Student: The target is diamine acetyltransferase 2-like from Pectinidae, with this sequence: MSEFTIRRADEEDKEEIYRMCVVNICATLRQKELAKFSDDVVTTTPESLRRDRKFYESFVVEASPNTDAASKSLIGYALYYYSFSSWDGRSAFLNDIYVCPKHRGKGIGSTLLKRVAQDVVENGCVLLEWCVLNYNTSAIEFYKSKGAIDLTETDRIHVYRLPTESLEKLAK

The starting minibinder is: GDEEELEEIFDKIFDKLEKIAGGDDDEEDYIKELRELLKDFEEKVEEFGFEDNKFFRKIIALIKPFLEFAEKN

Co-folded model of the target and the binder:
Amino acid sequence: MSEFTIRRADEEDKEEIYRMCVVNICATLRQKELAKFSDDVVTTTPESLRRDRKFYESFVVEASPNTDAASKSLIGYALYYYSFSSWDGRSAFLNDIYVCPKHRGKGIGSTLLKRVAQDVVENGCVLLEWCVLNYNTSAIEFYKSKGAIDLTETDRIHVYRLPTESLEKLAK
Amino acid sequence: GDEEELEEIFDKIFDKLEKIAGGDDDEEDYIKELRELLKDFEEKVEEFGFEDNKFFRKIIALIKPFLEFAEKN
Repeated sequence: MSEFTIRRADEEDKEEIYRMCVVNICATLRQKELAKFSDDVVTTTPESLRRDRKFYESFVVEASPNTDAASKSLIGYALYYYSFSSWDGRSAFLNDIYVCPKHRGKGIGSTLLKRVAQDVVENGCVLLEWCVLNYNTSAIEFYKSKGAIDLTETDRIHVYRLPTESLEKLAK
Repeated sequence: GDEEELEEIFDKIFDKLEKIAGGDDDEEDYIKELRELLKDFEEKVEEFGFEDNKFFRKIIALIKPFLEFAEKN
């Protein structure tokens, strides 16, 4: 008997997704100096998640023991978006994958990643991409065990970002 | 040093965020504690002269709106 279920997020989930997003972003900031050189301001809110819903897809994880409550408690989520590669065609980018700490170690993260992959394949995509920080060696080992390759090492590709001020200046 | 002290406060902030997101029975207490930790963090950022530090600014910009949201919901 499964102790959790995975389903596509709906509009009622945005507040709980936001709560988990903040934790996920804080975990990233806590673990590294990489965030120290970004100029971007975090602007995600439940309202922005609703406003921009056409730009992303999401799955949520519900804990089964909370089924007696008026609303179910979410214990994880994934957030991804579809893209297009001129080299490969239809693609997807996994932006977030998160499981609440007290529910980790139960295969939830693997199951959530699999659900995203299933949706991506069903949508006709040929690949799924994401980033992982250098010092997150356990996540890197996990992804490699699923067959992921490190494009920074294999293709020597640099990822560039034009932050908001510079982007607006260029667009003038 | 001063940066290490701010990072220790941030660690405590993170611990409270995890408890709030986890649906702990003591959520209201954790929200109150988070408010006090954020106040302490902001005061020390000013005291230590780090108002222009992008890392600490990003922490405040993330936590302050979340705390306002959590206090209302």

Tutor: All structures and outcomes here are computed rather than measured, so real binding may differ.

Student: What does the first trial, F10Q with L62N, do to the binder?

Tutor: Predicted binding is far weaker. F10 lay against the target's C26, L29 and R30, and L62 against its V22, I25 and C26. With both changes, the model cannot place the binder reliably. Polar amides probably suit this largely hydrophobic helix face poorly, though either could be responsible.

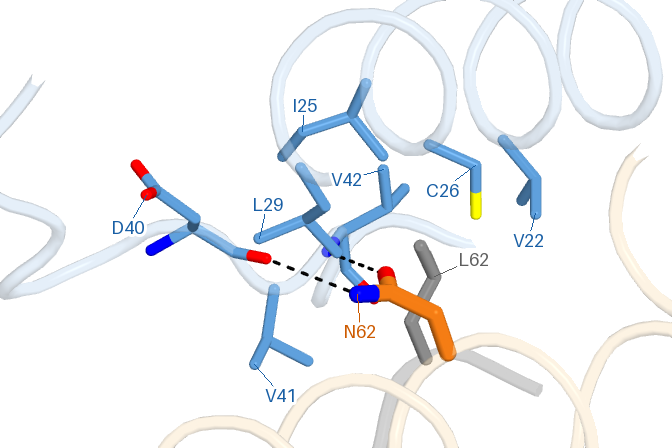
L62N near the target's V22, I25 and C26, with the old side chain gray, the new one orange and target residues blue. Only one of the repeated predictions is pictured each time, with dashes for its possible hydrogen bonds; only those that persist from model to model count as bonds in the text.

Student: Back on the starting design, what about E18P and F69A?

Tutor: Predicted affinity falls. F69 covered the target's E15, Y18, R19 and P46, whereas alanine only grazes Y18. P18 keeps contact with target P101 and adds V23, but proline can distort a helix. Either the missing ring or a strained backbone could explain it.

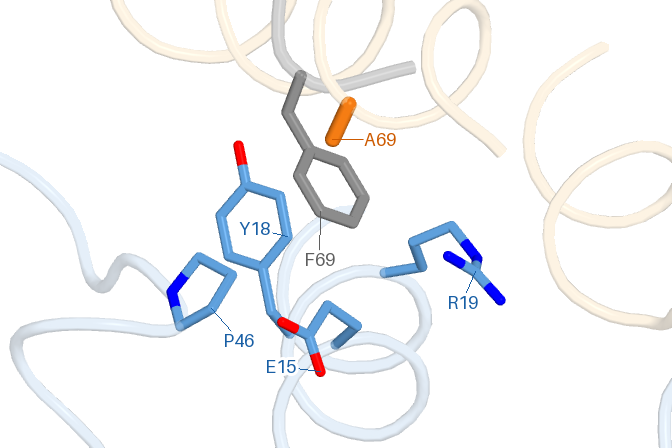
F69A beside the target's E15, Y18, R19 and P46.

Student: And E7D, F14Y and A70L?

Tutor: Predicted binding is stronger, making this the best design so far. D7 forms a salt bridge with target K32, where E7 had no lasting contact. Y14 retains phenylalanine's packing on the target's V23, C26, A27 and R30, and L70 brushes its R19. The new bridge may contribute, but no change is tested alone.

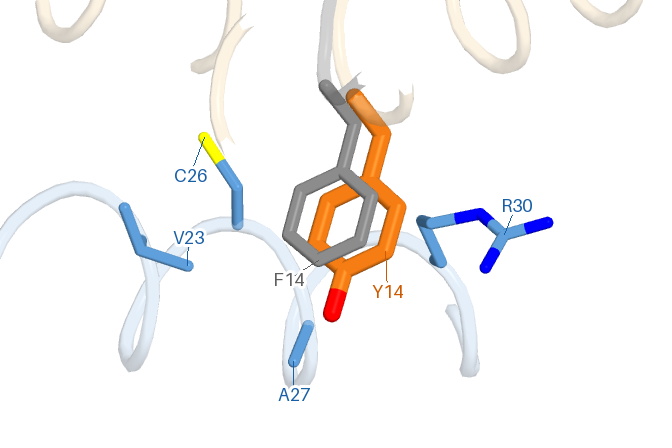
F14Y with the target's V23, C26, A27 and R30.

Student: Carrying those three forward, what happens with A21R, A61V and F66A?

Tutor: The predicted effect is negative. F66 rested on the target's Y18, R19 and V22, and alanine retains only V22. R21 pairs with target E16 but brings its positive charge close to R19, while V61 hardly engages. Lost packing and repulsion may outweigh the new salt bridge.

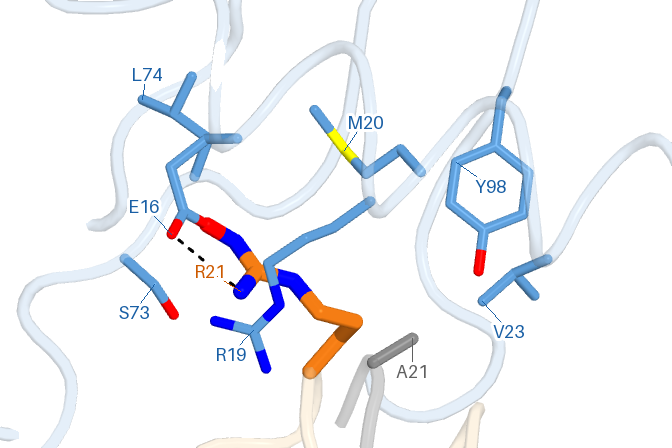
A21R near the target's E16, R19 and V23.

Student: How do A61S and I63M fare?

Tutor: Predicted affinity is about the same, so neither is kept. Before and after, position 61 only skims target V41, and position 63 skims V22 and C26. Such marginal contacts probably leave room for variation.

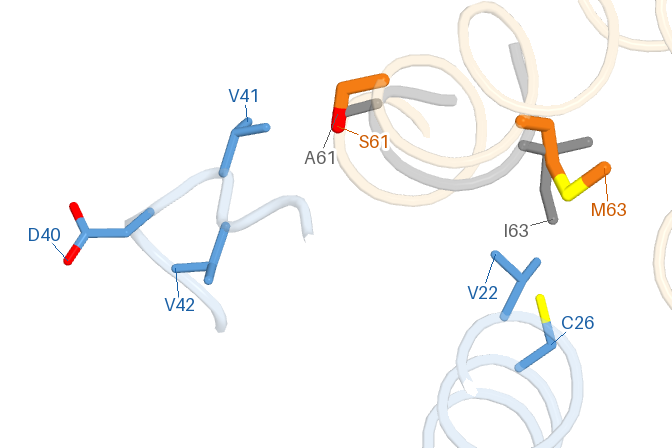
A61S and I63M near the target's V22, C26 and V41.

Student: What about L6I, E18A and L62V?

Tutor: Predicted binding holds steady. Position 6 stays off the interface, and A18 loses target P101. L62 reached the target's V22, I25, C26 and V42, while valine packs only against I25. A smaller side chain seems tolerable here, perhaps because it is still hydrophobic.

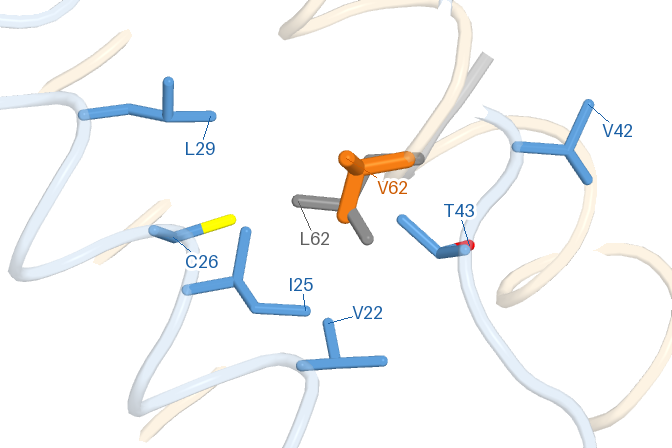
L62V beside the target's V22, I25, C26 and V42.

Student: Next comes L17W with K58M.

Tutor: That design is much less likely to bind, by the model. W17 adds target V23 to leucine's contacts with V22 and C26. M58 trades lysine's hydrogen bond to the backbone of target S38 for packing on L29 and F37. The added contacts don't explain the drop, though tryptophan's bulk or the lost bond might.

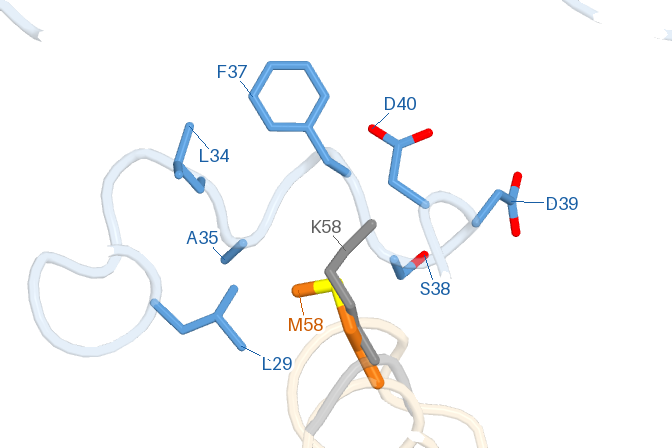
K58M near the target's L29, F37 and S38.

Student: What does the trial with Y14W, K58A and F69L show?

Tutor: Predicted affinity falls sharply. W14 loses target V23, A58 cannot make the bond to S38, and L69 keeps Y18 and P46 but gives up E15 and R19. The interface thins in three places, so the cause is hard to assign.

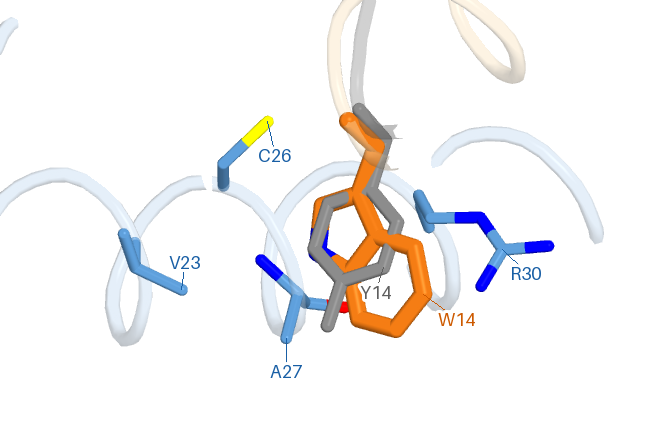
Y14W against the target's V23, C26, A27 and R30.

Student: And Y14W alongside D7Y and E27L?

Tutor: These are expected to hurt badly. W14 again misses target V23, and two salt bridges disappear: binder D7 with target K32, and binder E27 with target R19. Neither uncharged replacement packs closely in return. Two large drops cast suspicion on tryptophan without isolating it.

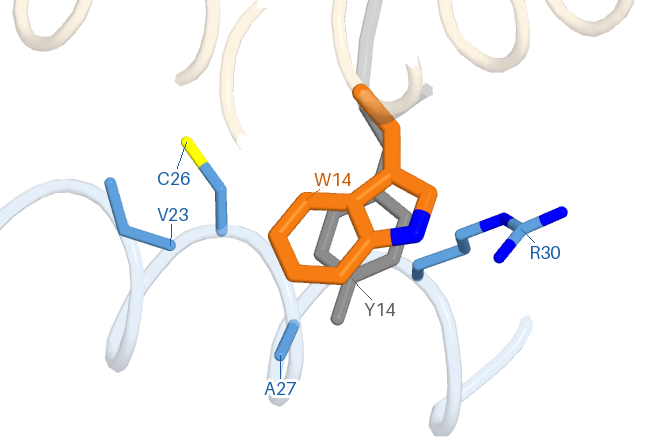
Y14W beside the target's V23, C26, A27 and R30.

Student: How about E18K, E27N and L62D?

Tutor: Predicted binding is much weaker, and the model finds no dependable arrangement. Asparagine lacks the charge that paired with target R19, and lysine reverses the charge beside target P101. Aspartate takes leucine's place in a hydrophobic patch, where burying a charge is costly. That is my main suspect, given the similar result with L62N.

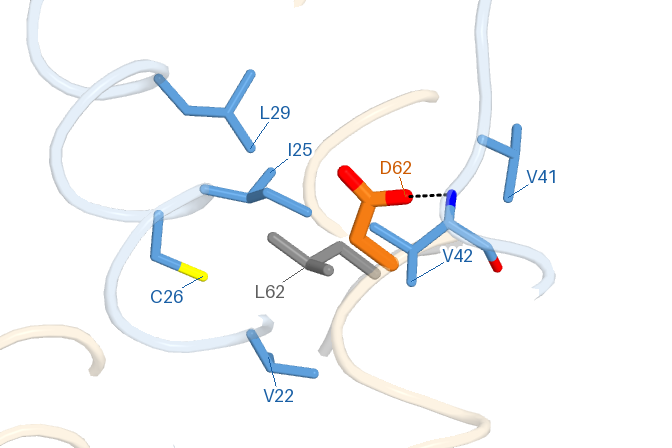
L62D near the target's V22, I25, C26 and V42.

Student: What comes of F10E with E18L?

Tutor: The predicted effect is neutral. E10 loses the target's C26 and L29 but stays against R30 and forms a salt bridge with K32. L18 packs on target V23 and P101. These gains may offset the lost ring, so position 10 apparently can be polar.

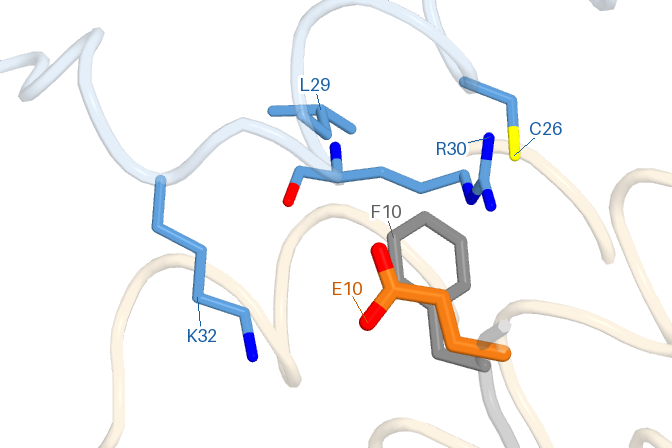
F10E with the target's C26, L29, R30 and K32.

Student: And Y14M with K58P?

Tutor: The design becomes less likely to bind, by the model. M14 keeps the target's C26 and A27 but loses V23 and R30. P58 drops the bond to target S38 and may disturb the binder's third helix. The bridge from binder D7 to target K32 also goes, hinting at a wider shift.

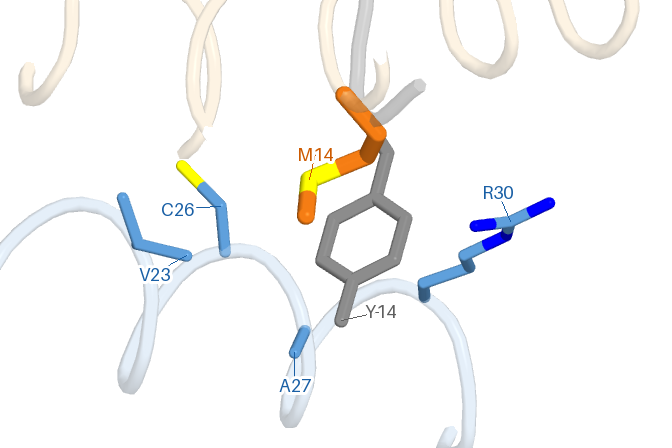
Y14M beside the target's V23, C26, A27 and R30.

Student: What do F55E and K58S do?

Tutor: Predicted affinity hardly moves. E55 exchanges packing on the target's L29, K32 and A35 for a salt bridge with K32. S58 only brushes the target loop from S38 to D40. Lysine's hydrogen bond therefore seems dispensable, at least alongside this new bridge.

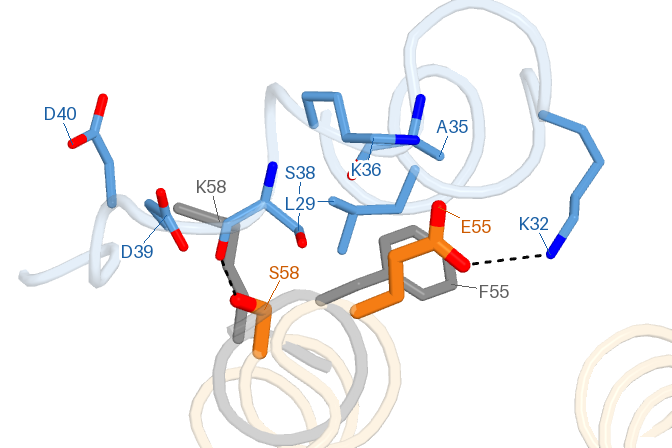
F55E and K58S near the target's L29, K32, A35 and S38.

Student: Then F66I and F69W?

Tutor: The predicted effect is strongly negative. I66 loses target V22, and W69 loses Y18 and P46, keeping E15 and R19. Both replacements are hydrophobic, which suggests that shape matters here too.

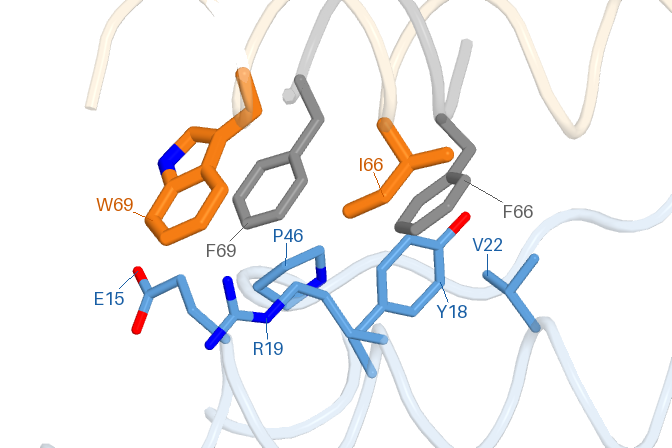
F66I and F69W with the target's E15, Y18, R19, V22 and P46.

Student: What about I20V and F66D?

Tutor: Predicted binding weakens greatly. Position 20 just grazes target R19 either way. D66 gains a salt bridge with R19 but loses V22, while binder L17 slips off target C26. The bridge probably cannot replace the ring's broad nonpolar surface.

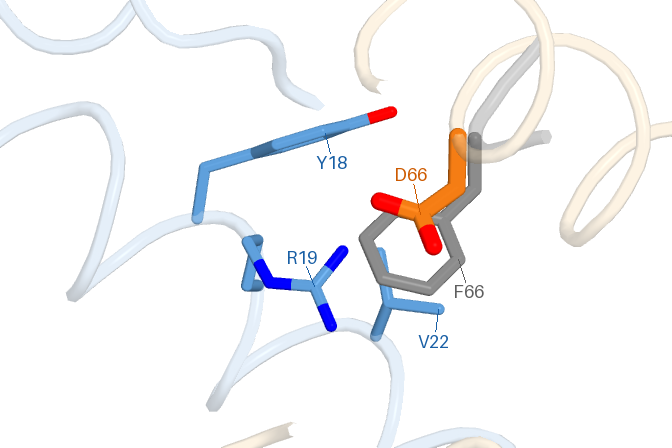
F66D beside the target's Y18, R19 and V22.

Student: How does I20K with F55I turn out?

Tutor: Predicted affinity is essentially unchanged. K20 gains a backbone hydrogen bond with target R19, while binder E27 loses its bridge to that residue. I55 keeps only target A35 of phenylalanine's three partners. The gain and losses may balance, or these contacts may matter little.

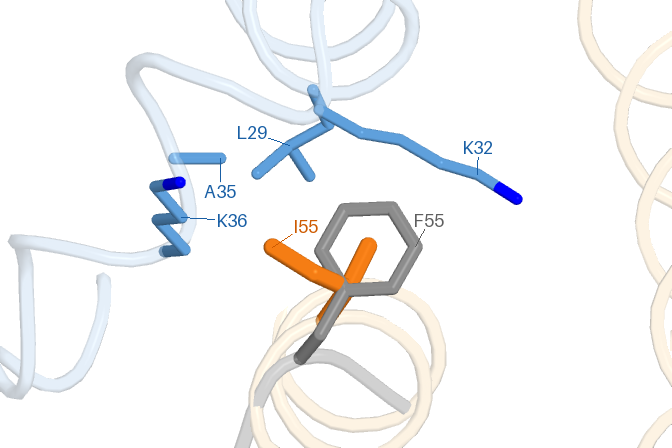
F55I near the target's L29, K32 and A35.

Student: And E18L with F55R?

Tutor: Predicted affinity rises, and both changes are kept. L18 packs on target P101, as glutamate did. R55 still lies against the target's K32 and A35, and now hydrogen-bonds to the backbone of L29. Binder R57 also gains a salt bridge with target D39, and binder I59 settles against L29. Arginine's long stem and polar tip may suit this site, though E18L could share the credit.

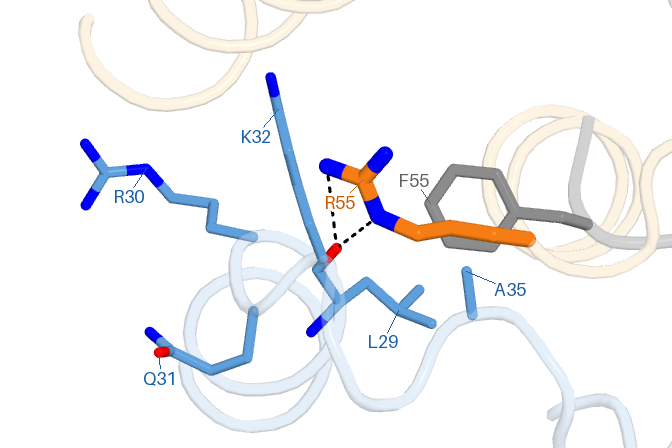
F55R with the target's L29, K32 and A35.

Student: Which design is best overall?

Tutor: That one, carrying E7D, F14Y, E18L, F55R and A70L. Its predicted binding is far stronger than the starting design's, and its modelled interface is confident. Its sequence is: GDEEELDEIFDKIYDKLLKIAGGDDDEEDYIKELRELLKDFEEKVEEFGFEDNKRFRKIIALIKPFLEFLEKN

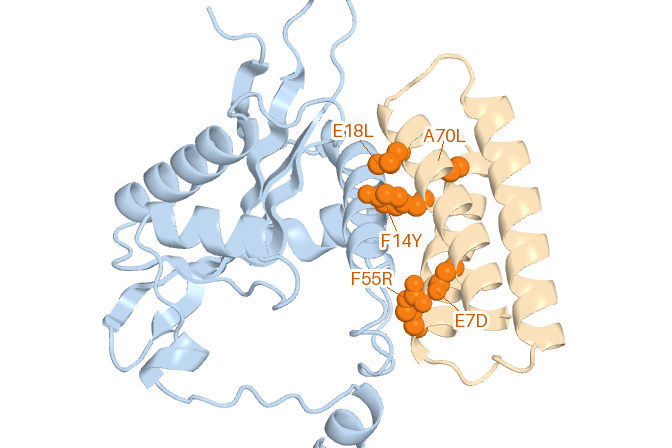
The final complex, with the target pale blue, the binder pale orange and the side chains that differ from the start as orange spheres.

Student: So what does this target want from a binder?

Tutor: The predictions favor hydrophobic coverage of the target helix running through Y18, V22, C26 and L29. On the binder, that means phenylalanine at 66 and 69, tyrosine or phenylalanine at 14, leucine at 17, and leucine or valine at 62. F10 adds packing, though glutamate there is tolerated alongside E18L.

Around that core, they favor acidic binder residues facing the target's positive charges: D7 with K32, D11 with R30 and, less crucially, E27 with R19. The best design also has R55 reaching the target's backbone, R57 pairing with its D39, and L18 against its P101.

They disfavor polar residues at 62, replacing either ring at 66 or 69, tryptophan at 14 or 17, and proline within the binder's helices. Since every trial combines changes, these preferences remain inferences.